Scientist: The target is a nucleotidyltransferase family protein from Chloroflexota: MRAKLTLPPAHTQGLKRLVELIPPDKFCWVLTGSAGLRLQGVDLDVHDLDIQTDEQTIYVIEQNLSPFMQVPVHLWESSGMQSLEGKAEIEGIQVELLANLLHKRPNGSWVSFTDFSRRIWVEWDNLQLPVFPLEDEANAYEAMGRTHKVALIRKAIENCAMGRENA

The starting design is a 64-residue minibinder: MTRAEELVQAMRDARTARDFVRAYQALLPDSELPLLAELRRSGAFREMFDRQIERFRPEFEALR

Predicted complex (target, then binder):
């Protein structure tokens, strides 16, 4: 699909550099969060570049981003969620790394909603960028209790179904 | 003592987030990925690494 909304210039430069450092045809990841959602037509302000990946790949990415890393990849747990997280800064833009996001169920077991086989590709600025379908993103944000973000995503899904988001 | 062992010791001895991150970032390109994976599975390294992450968490969060 083609990107539906643009990114600010600084994020554009940061994302191009990121693609050079961790090409998505060689490294398993998706662009998520505000930037990924905006490229799919969710009308929100862009903050960080959020990269979601798997446990093996996050450490390879960290090594490739080593001169830009500000927070080493580490295990983090809070509010019934667990993940591997790290932070870099590229072209003045914060880049958040996330892997193995797990949600604690009421019975005490952990569950993942991440399925990289569901990746789709967005054409943006002559690049191909991997994202998750908006339905998958909505489910993930709902599991995190981010109800406002879910509402924005579902509105964009509805607009796509009615053919208006391409305007 | 190997270069990697020196850098791990520097991470253990770091008194600031900056020194901890600098040592770790130097370790990353100086080591092969299989060696880093084995190091991360080491209980001693994991304990030190997690302790330093928690120690410096306020400084890391101030980067926002």
């Amino acid at each position: 699909m083609r990107a539906k909304l643009t990114l600010p210039p600084a994020h554009t430069q940061g994302l191009k550099r990121l693609v050079e450092l961790i090409p998505p045809d060689k490294f398993c990841w998706v662009l998520t969060g505000s930037a990924g959602l905006r490229l799919q037509g969710v009308d929100l302000d862009v903050h960080d570049l959020d990269i979601q990946t798997d446990e093996q790949t996050i450490y390879v990415i960290e090594q490739n981003l080593s001169p830009f890393m500000q927070v080493p990849v580490h295990l983090w747990e809070s509010s019934g969620m667990q993940s591997l997280e790290g932070k870099a800064e590229i072209e003045g833009i914060q880049v958040e790394l996330l892997a193995n996001l797990l949600h604690k169920r009421p019975n005490g077991s952990w569950v993942s909603f991440t399925d990289f086989s569901r990746r789709i590709w967005v054409e943006w600025d002559n690049l191909q960028l991997p994202v998750f379908p908006l339905e998958d993103e909505a489910n993930a944000y709902e599991a995190m209790g981010r109800t406002h973000k879910v509402a924005l995503i579902r509105k964009a899904i509805e607009n796509c179904a009615m053919g208006r988001e391409n305007a | 003592m190997t270069r990697a062992e020196e850098l791990v010791q520097a991470m253990r001895d770091a008194r600031t987030a900056r020194d901890f991150v600098r040592a770790y970032q130097a370790l990353l390109p100086d080591s092969e990925l299989p060696l880093l994976a084995e190091l991360r599975r080491s209980g001693a390294f994991r304990e030190m690494f997690d302790r330093q992450i928690e120690r410096f968490r306020p400084e890391f969060e101030a980067l926002r």

Where do they meet?

Colleague: The site spans a target helix carrying Y59, V60, E62, Q63 and S66, the loop from M69 to V73, and strand residues including H74 and K87. All structures and binding effects here are predictions from modelled interfaces, not measurements. Each trial is compared with the reference, the best design so far.

Scientist: Trial 1 changes the binder's L to N at position 28, L to V at 33 and L to E at 63. L28 lies against target E62, Q63 and S66, L33 against Q63, and L63 against Q70. What happens?

Colleague: The variant is predicted to bind far worse. N28 and V33 reach only Q63, and E63 grazes Q70. Less nonpolar surface is probably buried, though no single mutation can be blamed.

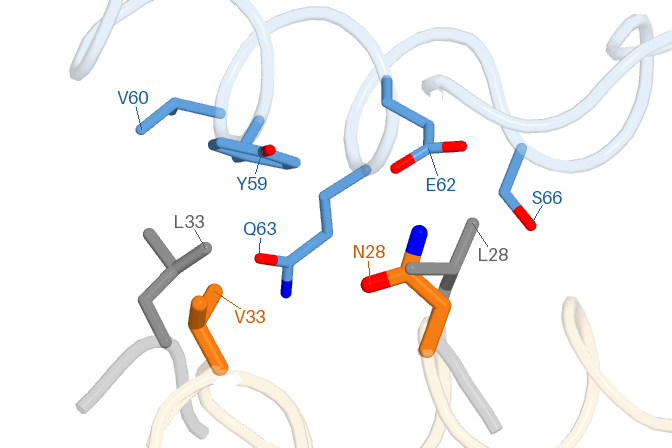
L to N at binder position 28 and L to V at 33 near target E62, Q63 and S66, with old side chains gray, new ones orange and target residues blue. Only one of the repeated predictions is pictured each time, with dashes for its possible hydrogen bonds; the discussion ignores those that don't recur across predictions.

Scientist: Trial 2 makes V to S at position 21, P to H at 29 and I to S at 53. V21 meets target Q70 and P72, P29 skims Q63 and S66, and I53 covers P72 and H74.

Colleague: The calculation strongly disfavors it, and no reliable pose emerges. The serines may strip away hydrophobic cover that the target's P72 needs.

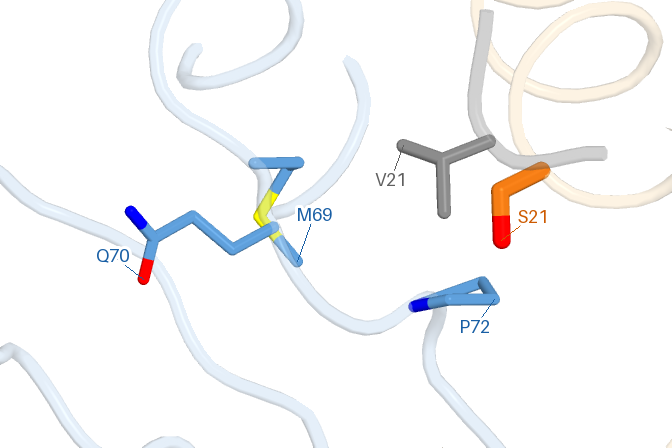
V to S at binder position 21, with target M69, Q70 and P72.

Scientist: Trial 3 has Y to F at position 24 and F to R at 49. Y24 hydrogen-bonds to target E62 and touches P72, while F49 rests on P72, V73 and H74.

Colleague: This is predicted to diminish binding. F24 still packs but lacks the hydroxyl for E62. R49 bonds to the target's V73 backbone, while binder V21 and F60 leave P72. The new polar contact apparently cannot offset the losses.

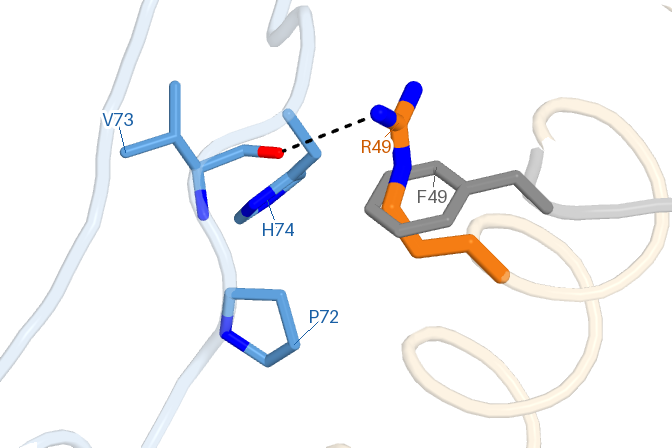
F to R at binder position 49, with target P72, V73 and H74.

Scientist: What about trial 4, I to A at position 53 and L to M at 63? The isoleucine contacts target P72 and H74, the leucine Q70.

Colleague: It is predicted to be highly deleterious. A53 only brushes H74, M63 only brushes Q70, and binder F20 and F49 lose P72. I53 may brace the surrounding hydrophobic cluster.

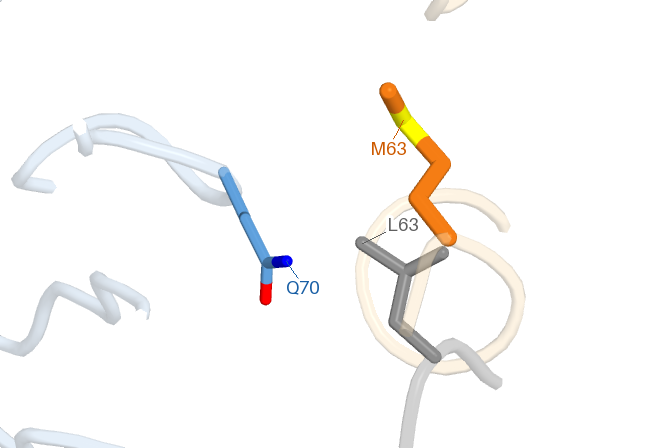
L to M at binder position 63 near target Q70, with the old binder overlaid on the new pose.

Scientist: Trial 5 pairs L to S at position 28, which sits on target E62, Q63 and S66, with I to T at 53, on P72 and H74.

Colleague: Predicted binding is much worse. The pose shifts, S28 hardly reaches S66 and P67, and T53 keeps only P72. Binder Y24 trades its E62 hydrogen bond for one to that residue's backbone. Shrinking both side chains likely unseats the binder.

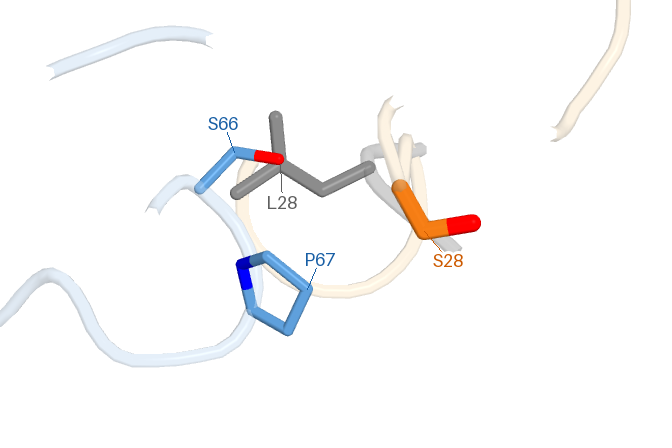
L to S at binder position 28 near target S66 and P67, with the old binder overlaid on the new pose.

Scientist: Trial 6 is L to H at position 33 and L to Q at 36. Both leucines touch target Q63, L36 only faintly.

Colleague: The pair is predicted to bind worse. Neither replacement holds a steady contact, and binder F20 loses P72. Nonpolar side chains seem better suited to lying along Q63.

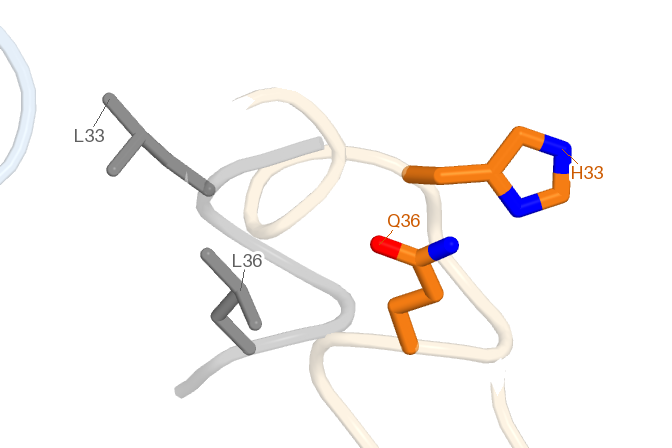
L to H at binder position 33 and L to Q at 36, with the old binder overlaid on the new pose and no target residue close enough to draw.

Scientist: Trial 7 brings S to T at position 31 and L to I at 63, both in loops. S31 makes a backbone hydrogen bond to target Q63, and L63 leans on Q70.

Colleague: The calculation favors this, so it becomes the reference. Both contacts persist, while binder F49 loses V73, which doesn't explain the gain. The beta-branched side chains might steady the loops.

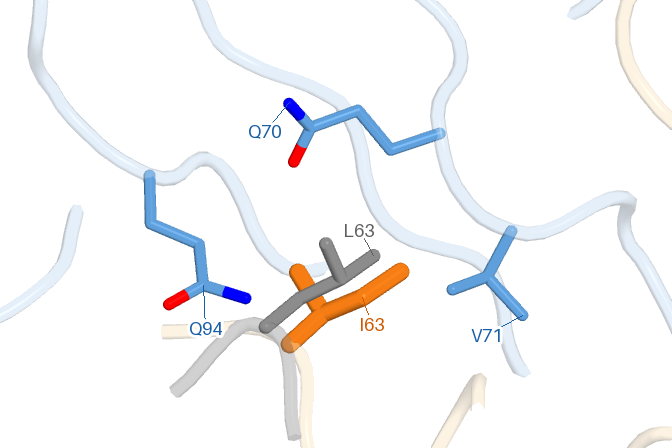
L to I at binder position 63, with target Q70, V71 and Q94.

Scientist: In trial 8, it's V to W at position 21 and L to P at 33. V21 touches target Q70 and P72, and L33 touches Q63.

Colleague: That is predicted to diminish binding sharply. W21 spreads across M69 through P72, but P33 nearly loses Q63 and binder F20 leaves P72. Tryptophan may crowd its neighbor, or proline may distort its helix.

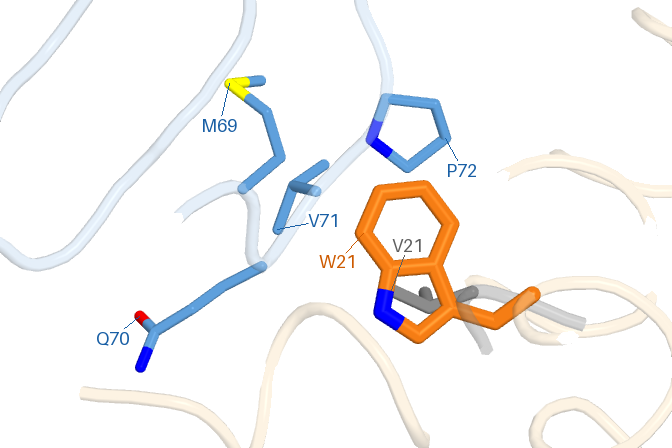
V to W at binder position 21, with target M69, Q70, V71 and P72.

Scientist: Trial 9 is A to D at position 37, where the alanine has no steady target contact.

Colleague: It is predicted to be about neutral, and the reference stays. D37 makes no lasting contact either, so its charge probably has little to act on.

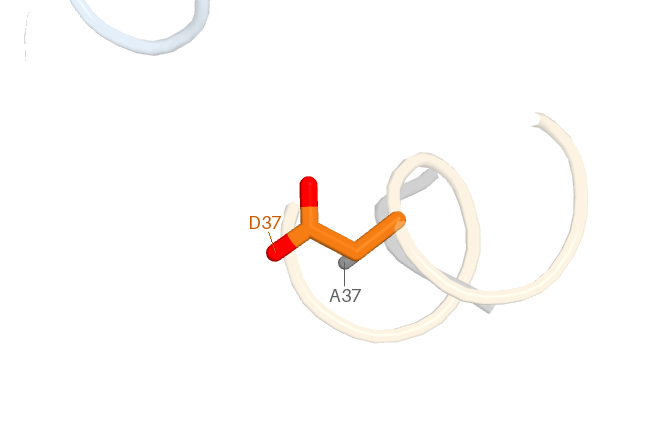
A to D at binder position 37, with no target residue close enough to draw.

Scientist: Trial 10 is Q to S at position 25. In the reference, Q25 hydrogen-bonds to the target backbone at S66 and M69.

Colleague: Serine is predicted to boost binding and is carried forward. It keeps only the S66 bond. A short side chain may cost less to immobilize than a flexible glutamine.

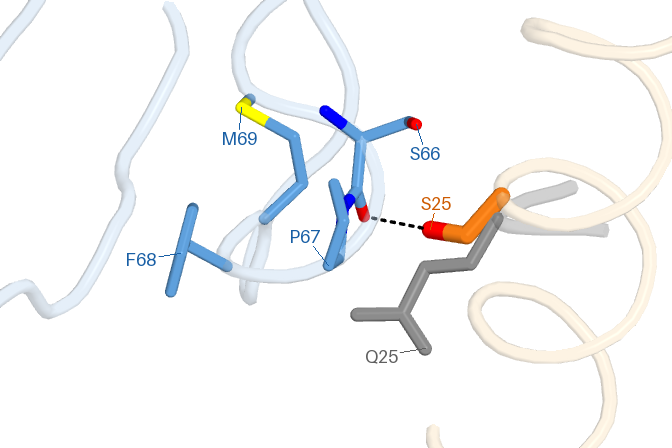
Q to S at binder position 25, with target S66, P67, F68 and M69.

Scientist: Trial 11 combines L to K at position 33, R to N at 40 and I to E at 63. L33 now contacts target V60 and Q63, R40 lies on Y59 and forms a salt bridge with E62, and I63 meets Q70 and K87.

Colleague: The combination is predicted to be strongly deleterious. N40 loses steady contact, K33 grazes Q63, and E63 merely skims K87 and Q94. Binder T31 also loses its hydrogen bond. Giving up both packing and the salt bridge probably explains it.

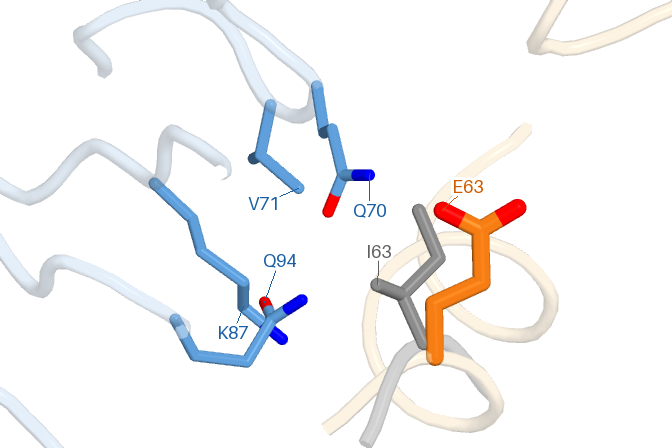
I to E at binder position 63, with target Q70, V71, K87 and Q94.

Scientist: Trial 12 makes E to Q at position 6, P to A at 29 and E to P at 32. Only P29 touches the target, lightly, at Q63 and S66.

Colleague: This design is predicted to bind better and becomes the reference. A29 brushes S66, P32 brushes Q63, and Q6 stays out of contact, which explains little. Proline may stiffen the loop, or removing negative charge may help near the target's E62.

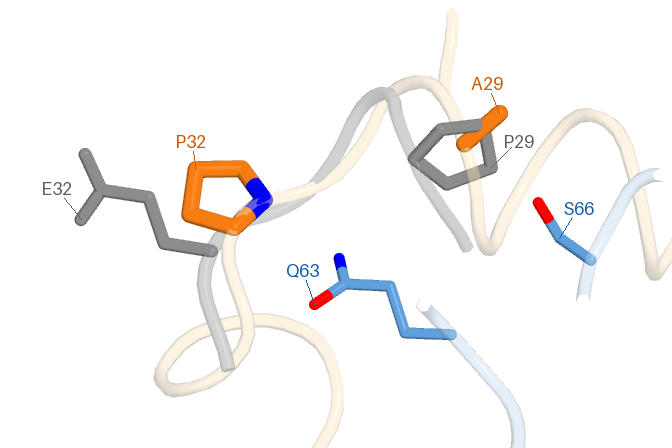
P to A at binder position 29 and E to P at 32, with target Q63 and S66.

Scientist: Trial 13 has F to L at position 20, A to V at 29 and L to V at 33. F20 packs against target P72, A29 skims S66, and L33 covers V60 and Q63.

Colleague: It is heavily disfavored by the calculation. The binder docks differently, with L20 out of contact, V29 backbone-bonded to target K26, and V33 against target D25 and K26. Smaller side chains at 20 and 33 may no longer hold the original site.

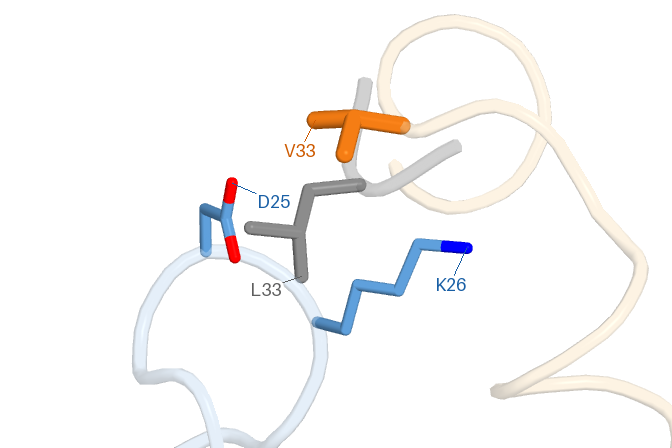
L to V at binder position 33 near target D25 and K26, with the old binder overlaid on the new pose.

Scientist: Trial 14 is R to A at position 40, S to D at 42 and I to S at 63. R40 engages target Y59 and E62, S42 has no steady partner, and I63 touches Q70.

Colleague: Binding is predicted to be far worse, with no dependable pose. Alanine cannot form the salt bridge and serine offers little packing, so both edges of the interface plausibly loosen.

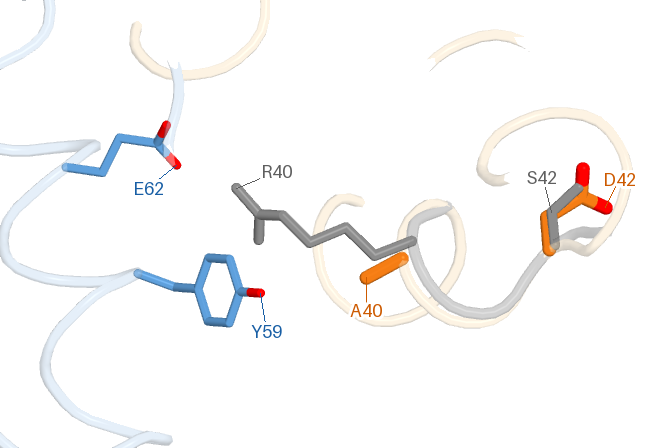
R to A at binder position 40 and S to D at 42 near target Y59 and E62, with the variant overlaid on the earlier design's pose.

Scientist: Trial 15 is just L to A at position 28. The leucine rests on target E62 and S66, with a backbone hydrogen bond to Q63.

Colleague: That mutation alone is predicted to diminish binding greatly. The pose changes, putting A28 on target P72. Leucine's bulk appears to anchor the binder on the target helix.

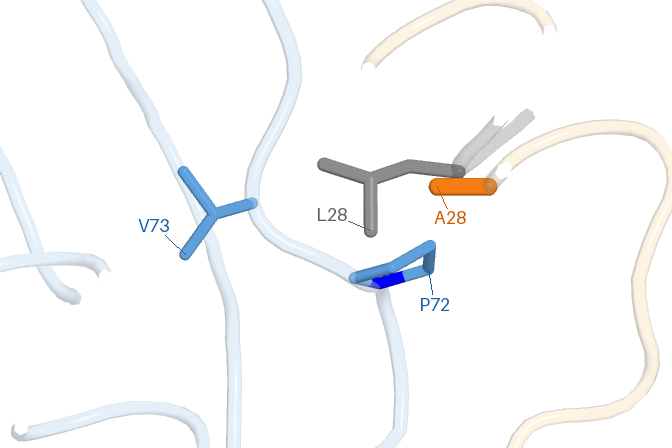
L to A at binder position 28 near target P72 and V73, with the old binder overlaid on the new pose.

Scientist: And trial 16, L to S at position 28, replacing that same leucine on target E62, Q63 and S66?

Colleague: It is predicted to bind worse, though less severely than alanine. S28 retains the backbone bond to Q63, but the packing disappears, as does binder R40's salt bridge. Leucine may help position the target's E62 for that pairing.

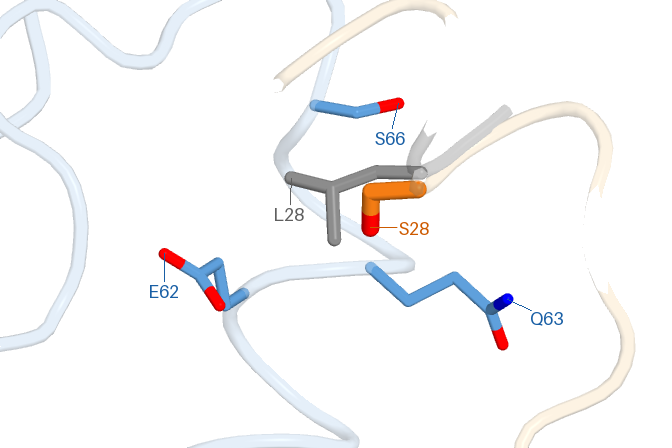
L to S at binder position 28, with target E62, Q63 and S66.

Scientist: Trial 17 makes R to L at position 40, F to Y at 60 and R to K at 64. R40 meets target Y59 and E62, F60 sits on V71 and P72, and R64 has no steady contact.

Colleague: The calculation strongly disfavors it. Y60 preserves the packing and K64 grazes target D48, but L40 loses both partners and binder L33 leaves Q63. The missing arginine is the likeliest cause, though it is never changed alone.

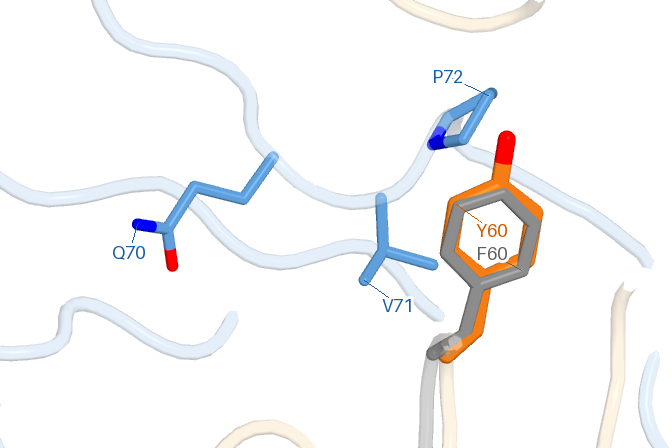
F to Y at binder position 60, with target Q70, V71 and P72.

Scientist: Which design is best overall?

Colleague: The one from trial 12, which also carries the mutations of trials 7 and 10. It is predicted to bind far better than the start, with a confidently modelled interface: MTRAEQLVQAMRDARTARDFVRAYSALLADTPLPLLAELRRSGAFREMFDRQIERFRPEFEAIR

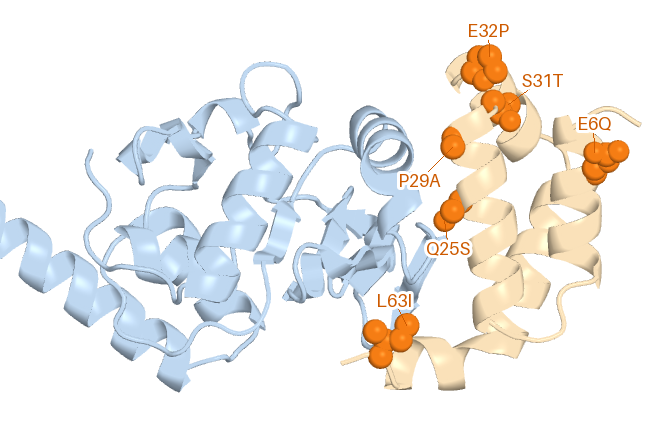
The final complex, with the target pale blue, the binder pale orange and side chains that differ from the start as orange spheres.

Scientist: So what does this target want from a binder?

Colleague: The predictions favor hydrophobic cover around the target's P72, supplied by binder F20, V21, Y24, F49, I53 and F60. Against the target helix, they favor leucines at binder positions 28 and 33, with Y24's hydroxyl and R40's positive charge both meeting E62. At the rim, they favor a short polar serine at 25 and designs carrying T31, I63 and the trio of Q6, A29 and P32.

They disfavor shrinking the hydrophobic anchors, making them polar or charged, and removing E62's partners. Only L28 and S25 are supported by single mutations, so the other preferences are inferred from combinations.